Side-chain substitutions in a minibinder against an EF-Tu/EF1A C-terminal domain protein

The target was a bacterial protein containing a translation elongation factor EF-Tu/EF1A C-terminal domain. The site lay across several strands and their neighbouring loops, where aromatic, polar and charged side chains sat side by side.

Target sequence: MIGTDENRAVLHVEVIFWGGKRKSPPSLVSGKYSPHFVVTGTTEYLGVCFLDGTERCAFDETALGNAQPLYPDTIDYAPLENNAEFLIYEGAKVVGKGRVLGRTVPYQVKQQRK

Starting sequence of the 93-residue minibinder: QKLRRAIRKLIKAAKKYYKALVKGIEDGDPNSKKVKRLKKRFNKAKKRFLALSGQLPGKYADLIFDVKNFEVEDEDTVAFLDNFISHLQKILQ

Predicted complex (target, then binder):
């Protein structure tokens, strides 16, 4: 839903990062981790940026995160609906998986990017 | 015409830089001579793209901001570089 407030919704997700794919788990709280999500059964690479979440992720353990759409004016984030399951990509490498727990339409998403 | 060429050059430079960064991080040498040279080429292509970016529609404002302000520091920020490579490719479609 490009051009709508719904396309800017912050995604509340649970994620698991797999060991052996990265040197260390990513930070969900730095504001600087921006992977792609690919919803199961789709081919669209959906860029997001984690805003906050579990302070110290451990490999192979469920973490919670809040991720915002990176480019909501040009990419349709509708596939990331409630209960959508997705893989987490860094380039061609799959580093984990996740599920959408909920969505919240933000007030000031653009000012939070760094 | 000039903008499209600048985008193609930025994508090419970014992909080479991305690849070298990923390998450098894996090898424990993310600041090798090769990585530094590719960073310099990437920054040159970035500067030319930004100079022409005013020709892009307003819906690309977030992408332009990210290209302008992006800095690679670690494994997390390298993932971000791939994000705007992917988006730049979409413009060329």
């Amino acid at each position: 839903m490009i051009g709508t407030d719904e396309n800017r919704a912050v995604l509340h997700v649970e994620v698991i990062f797999w060991g052996g794919k990265r040197k260390s788990p990513p930070s969900l709280v730095s504001g600087k981790y921006s992977p792609h999500f690919v919803v199961t059964g789709t081919t669209e690479y959906l860029g997001v940026c984690f805003l906050d979440g579990t302070e110290r992720c451990a490999f192979d353990e469920t973490a919670l995160g809040n991720a915002q759409p990176l480019y909501p004016d040009t990419i349709d984030y509708a596939p990331l609906e409630n209960n959508a399951e997705f893989l987490i990509y860094e380039g061609a490498k799959v580093v984990g998986k996740g599920r959408v727990l909920g969505r919240t339409v933000p007030y000031q998403v653009k000012q939070q990017r760094k | 015409q000039k903008l499209r060429r600048a985008i193609r050059k930025l994508i090419k430079a970014a992909k080479k830089y991305y690849k070298a960064l990923v390998k450098g991080i894996e090898d424990g040498d993310p600041n090798s001579k090769k990585v530094k040279r590719l960073k310099k080429r990437f920054n040159k292509a970035k500067k030319r793209f930004l100079a022409l970016s005013g020709q892009l529609p307003g819906k690309y404002a977030d992408l332009i901001f990210d290209v302008k302000n992006f800095e690679v520091e670690d494994e997390d920020t390298v993932a971000f570089l791939d994000n705007f490579i992917s988006h730049l490719q979409k413009i060329l479609q």

Helix 3 of the binder lay against target Tyr71, while helix 4 ran from target Arg22 past His36 to Thr74. All complexes were modelled, and the binding outcomes drawn from them were predictions rather than measurements. Each variant was built on and compared with the best design so far, called the baseline.

In the Asp66Lys variant, predicted recognition of the target was far poorer. Asp66, in binder helix 3, had packed against target Tyr71, hydrogen-bonded to it and formed a salt bridge with target Arg113. Lysine rested on target Leu70 instead, and binder Asp62 and Leu63 also lost contact with Tyr71. The longer, positive side chain appeared to unsettle this whole patch.

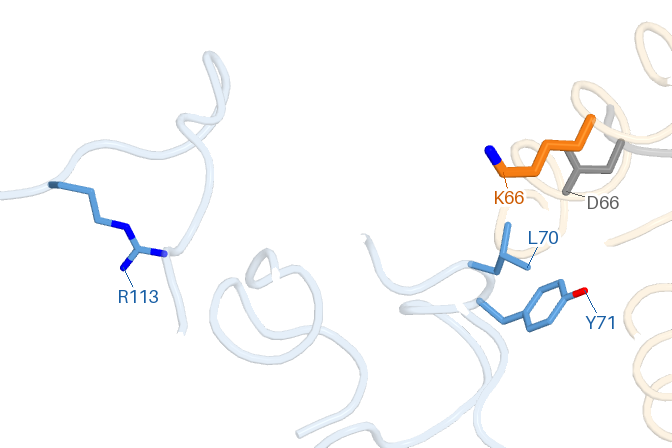
Asp66Lys beside target Leu70, Tyr71 and Arg113, with the old side chain gray, the new one orange and target residues blue. Throughout, dashed lines are the polar contacts of just the one model drawn; some don't hold up in repeat predictions, and the text doesn't count them.

The predicted outcome for Asp62Leu/His87Glu, relative to the baseline, was a large loss. Asp62 in binder helix 3 had contacted target Tyr71 and paired with Arg113, while His87 in binder helix 4 had nestled against target Tyr71, Thr74 and Ile75. The variant could not be placed reliably on the target, and the two effects could not be separated.

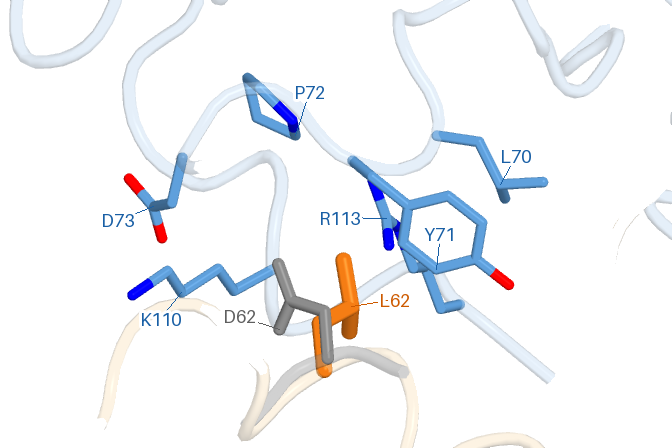
Asp62Leu laid onto the baseline pose, near target Tyr71, Asp73 and Arg113.

For the His87Asp variant, binding was expected to be far weaker than the baseline's. The substitution removed a ring that had supplied both packing and a hydrogen bond to target Thr74. No dependable bound arrangement emerged, but a short, charged side chain plausibly suited this partly nonpolar surface poorly.

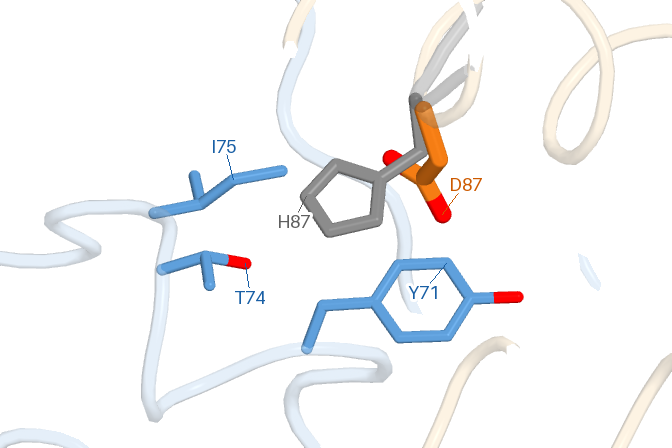
His87Asp laid onto the baseline pose, with target Tyr71, Thr74 and Ile75.

Ala79Ser/Phe80Trp rendered the binder less potent in modelled binding. In helix 4, serine exchanged alanine's packing against target Tyr33 and Glu90 for a hydrogen bond to the backbone of target Ser34. Tryptophan kept phenylalanine's contact with Ser34 but lost target Leu70, and binder Glu73 lost its salt bridge to target Lys32. Either substitution could have caused the decline.

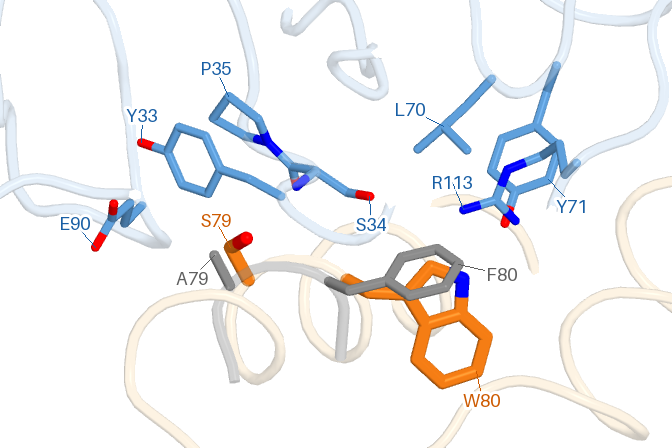
Ala79Ser/Phe80Trp among target Tyr33, Ser34, Leu70 and Glu90.

Asp62Trp was classified by prediction as strongly affinity-reducing. Aspartate had lain near the like charge of target Asp73, yet replacing it left the binder without a trustworthy pose. The bulky indole may have fitted badly beside target Tyr71 and Arg113, although there were no new contacts from which to judge.

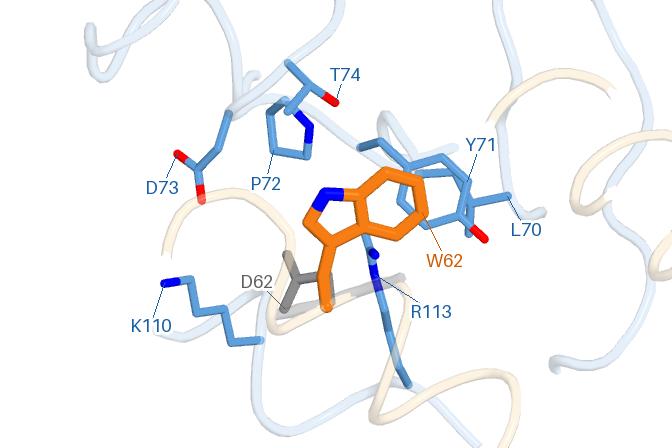
Asp62Trp laid onto the baseline pose, near target Tyr71, Asp73 and Arg113.

Phe80Leu was predicted to leave the binder holding the target far more tightly, and it became the baseline. Leucine touched target Ser34 and Leu70 just as phenylalanine had, and the changes nearby were mostly lost contacts, so the contacts did not explain the gain. A smaller hydrophobic side chain may have let helix 4 settle more comfortably.

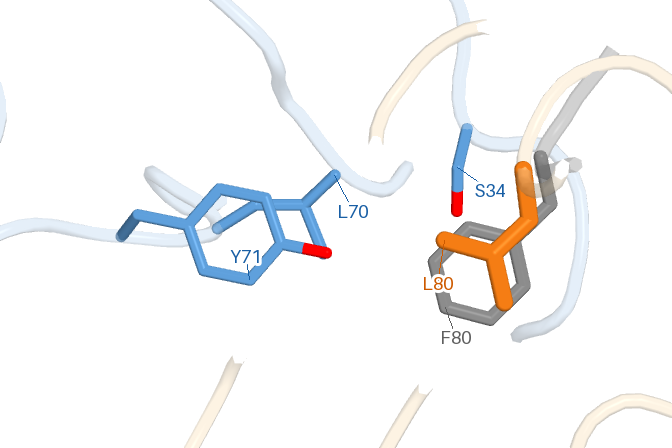
Phe80Leu with target Ser34, Leu70 and Tyr71.

In the Ile25Tyr variant, computed recognition of the target was better, and the substitution was carried forward. Both side chains, in binder helix 1, only grazed target Lys23. The neighbouring binder Glu26, however, gained a backbone hydrogen bond to Lys23, and binder Glu75 no longer lay close to the like charge of target Glu90. The benefit therefore seemed indirect.

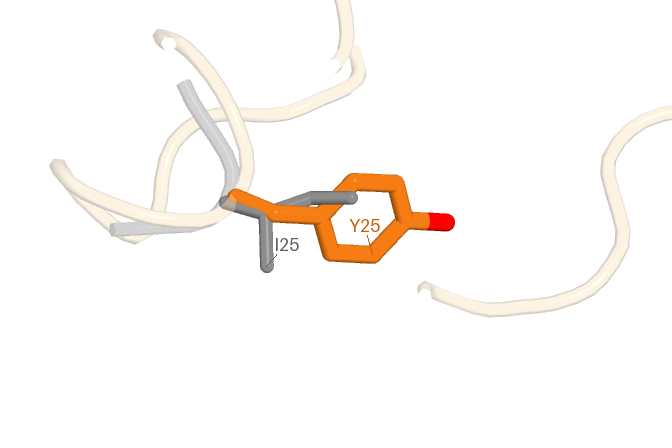
Ile25Tyr, with no target residue near enough to be drawn.

The predicted outcome for Tyr18Phe, set against the baseline, was neither gain nor loss, and tyrosine was kept. Removing the hydroxyl at this helix 1 position abolished a hydrogen bond to the backbone of target Gly91, while the ring still rested against that residue. The bond apparently contributed little.

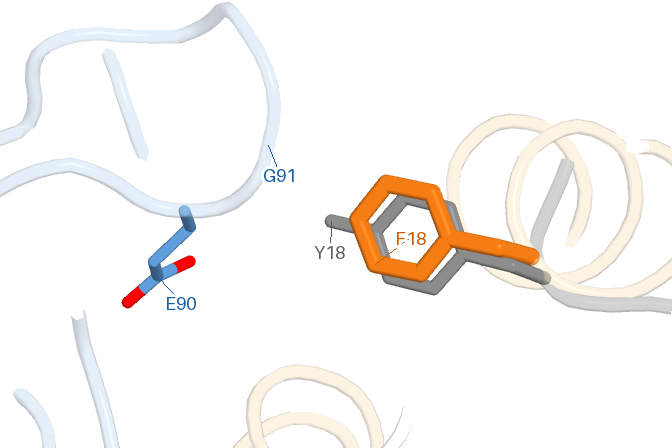
Tyr18Phe beside target Glu90 and Gly91.

For the Lys59Tyr variant, binding was expected to be on par with the baseline, which stayed unchanged. Either side chain in this binder loop lay against target Thr74, suggesting that the contact needed no positive charge. The salt bridge between binder Asp66 and target Arg113 disappeared without evident cost.

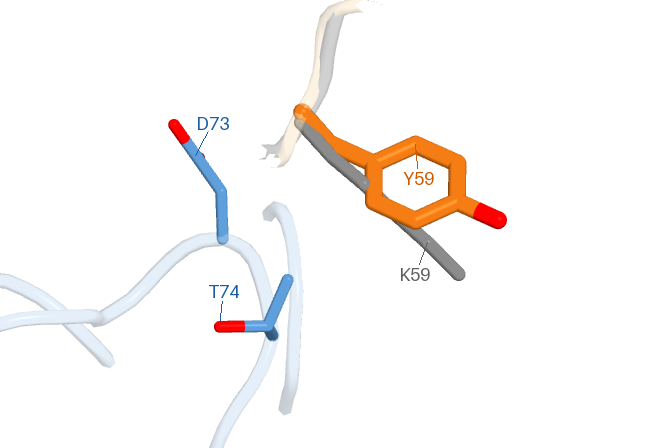
Lys59Tyr beside target Asp73 and Thr74.

Asp66Gln rendered the binder far less potent in predicted binding. Glutamine preserved the hydrogen bond and packing with target Tyr71 but lost the salt bridge to target Arg113, and binder Asp62 parted from Tyr71. Because that bridge had been dispensable in Lys59Tyr, its loss was an incomplete explanation. Both replacements of Asp66 were longer and both cost Asp62 its packing, suggesting that the short carboxylate helped to seat helix 3.

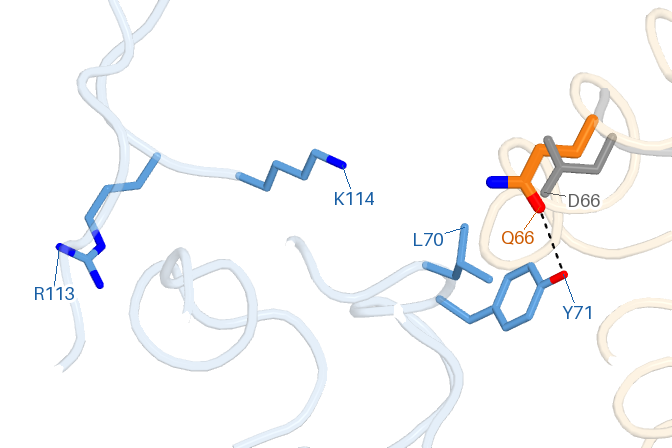
Asp66Gln with target Leu70, Tyr71, Arg113 and Lys114.

Phe84Ile/Ser86Val was classified by prediction as affinity-enhancing, and both helix 4 substitutions entered the baseline. Position 84 only skirted target Tyr71 before and after. Valine packed against target His36, which serine had scarcely reached, and binder Lys90 gained a salt bridge to target Glu44. The added nonpolar contact was a plausible contributor, but neither substitution was tested alone.

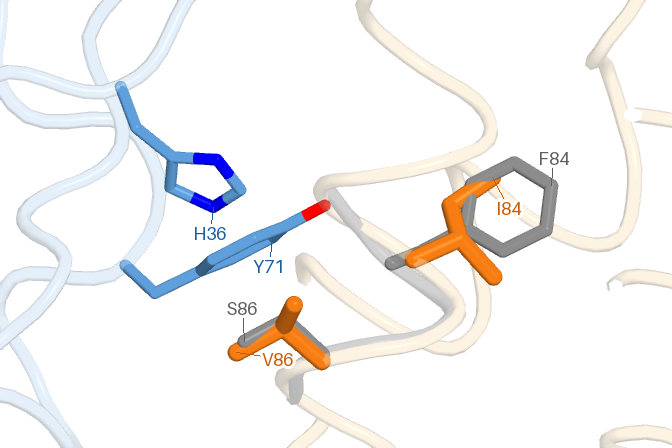
Phe84Ile/Ser86Val with target His36 and Tyr71.

His87Phe probably left the binder holding the target about as tightly, according to the model, and was not adopted. Phenylalanine maintained packing against target Tyr71 and Thr74, though the hydrogen bond to Thr74 and the contact with target Ile75 were gone. Together with the aspartate result, this implied that a ring mattered more here than the hydrogen bond.

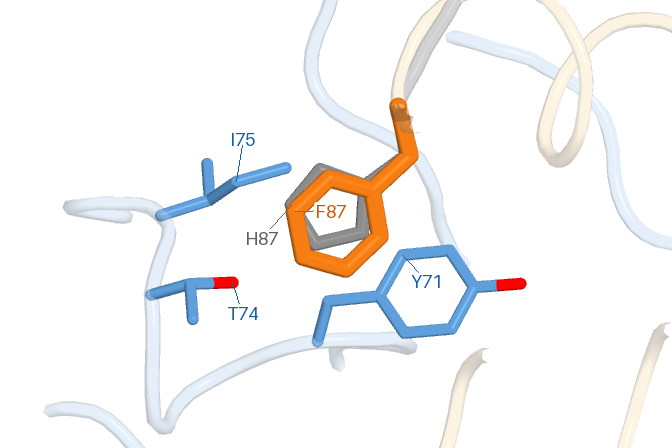
His87Phe against target Tyr71, Thr74 and Ile75.

In the Ile84Val variant, predicted recognition of the target was intact, and isoleucine stayed in the baseline. Both branched side chains made only marginal contact with target Tyr71, so removing one carbon presumably took little from the interface.

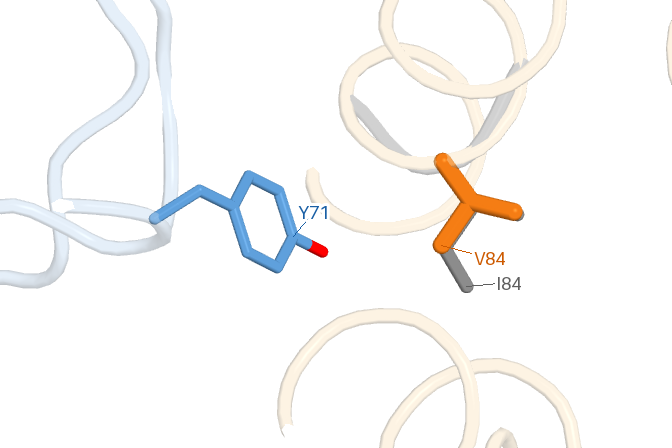
Ile84Val near target Tyr71.

The computed outcome for Tyr18Lys/Asn83Ser, compared with the baseline, was a large loss. Asn83 in binder helix 4 had hydrogen-bonded to the target at His36 and the backbone of Ser34 and Pro35, while packing against His36 and Leu70. Serine retained only the bonds to Ser34 and His36. Lysine, meanwhile, gave up tyrosine's packing and hydrogen bond at target Gly91. Both positions lost contacts, and their shares of the penalty remained unresolved.

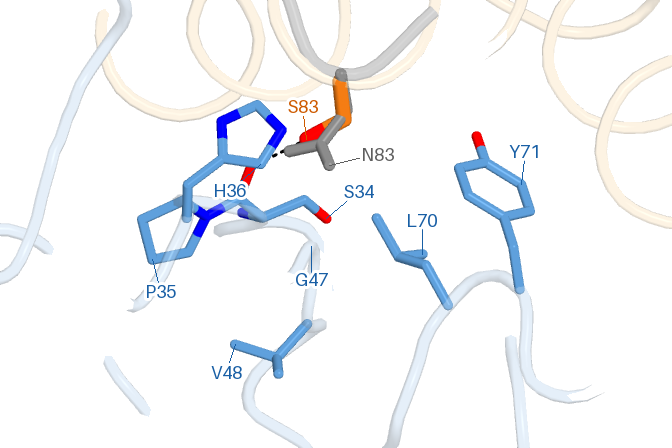
Asn83Ser among target Ser34, Pro35, His36 and Leu70.

For the Ile84Asp variant, binding was expected to be weaker than the baseline's. Aspartate formed a hydrogen bond to target Tyr71, which isoleucine had hardly touched. However, binder Leu63 and Asp66 stopped packing against that tyrosine, and binder Leu80 lost target Leu70. A charge in this nonpolar neighbourhood seemed to cost more than the new bond returned.

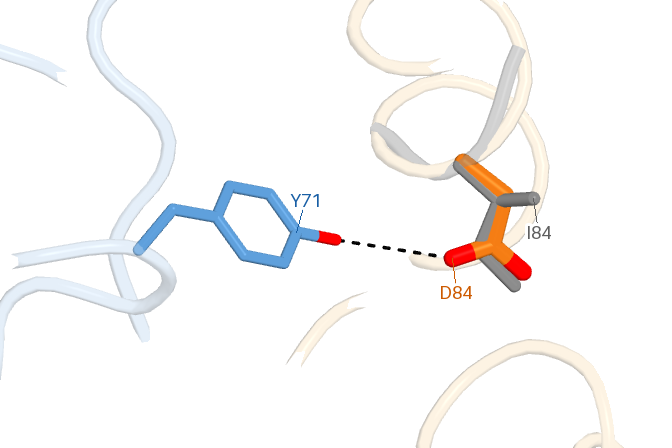
Ile84Asp near target Tyr71.

Leu80Phe/Asn83Gln rendered the binder far less potent in modelled binding. Phenylalanine kept leucine's contacts with target Ser34 and Leu70, and glutamine kept asparagine's hydrogen-bond partners, so the contacts offered little explanation. Reversal of the favourable Phe80Leu substitution might have sufficed, leaving the effect of glutamine uncertain.

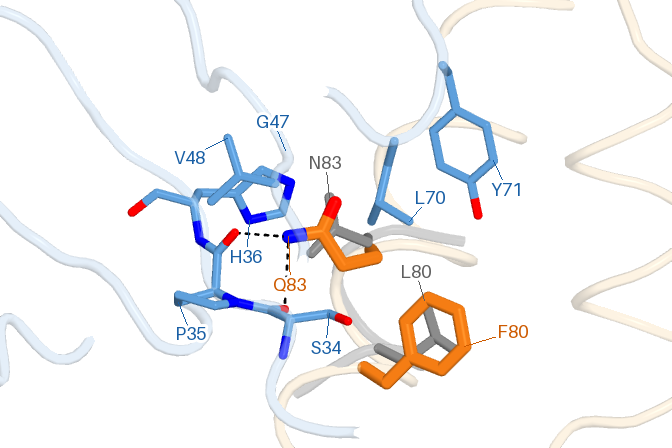
Leu80Phe/Asn83Gln among target Ser34, Pro35, His36 and Leu70.

Thr77Ser/His87Phe was classified by prediction as affinity-neutral and was not retained. Early in binder helix 4, serine only brushed target Lys32, against which threonine had packed. Phenylalanine again stood in for histidine against target Tyr71 and Thr74. Since His87Phe alone had also been neutral, the threonine methyl group appeared to matter little.

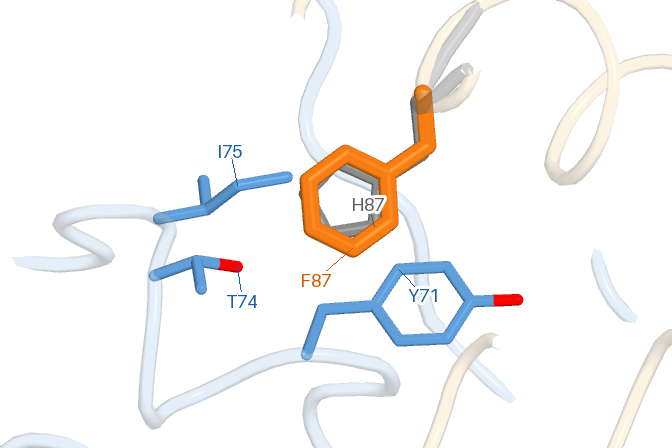
His87Phe with target Tyr71, Thr74 and Ile75.

The best design overall carried Ile25Tyr/Phe80Leu/Phe84Ile/Ser86Val and was predicted to bind far better than the starting design.

Final sequence: QKLRRAIRKLIKAAKKYYKALVKGYEDGDPNSKKVKRLKKRFNKAKKRFLALSGQLPGKYADLIFDVKNFEVEDEDTVALLDNIIVHLQKILQ

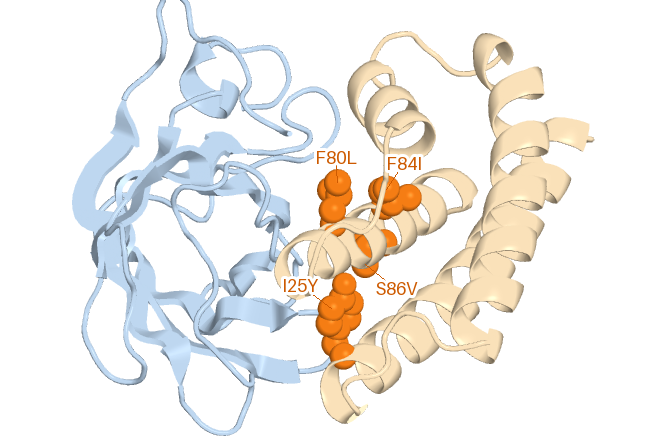
The final complex, with the target pale blue, the binder pale orange and side chains that differ from the start as orange spheres.

Taken together, the predictions favoured a binder that surrounded target Tyr71 with helices 3 and 4 and laid helix 4 along target Ser34, His36 and Leu70. In binder helix 3, they preferred aspartate at positions 62 and 66. In helix 4, they strongly preferred leucine to phenylalanine at 80, accepted either a histidine or a phenylalanine ring at 87, and favoured isoleucine or valine at 84 in combination with valine at 86. Binder Asn83 supplied a network of hydrogen bonds that seemed worth preserving, although it was never varied alone. At the edge of the interface, tyrosine was favoured over isoleucine at binder position 25, whereas the Tyr18 hydroxyl, the Lys59 charge and the Thr77 methyl group appeared optional.

The predictions disfavoured tryptophan at binder position 62, lysine or glutamine at 66, and aspartate at 84 or 87. More generally, they suggested that a new hydrogen bond was a poor trade for the established packing around target Leu70 and Tyr71.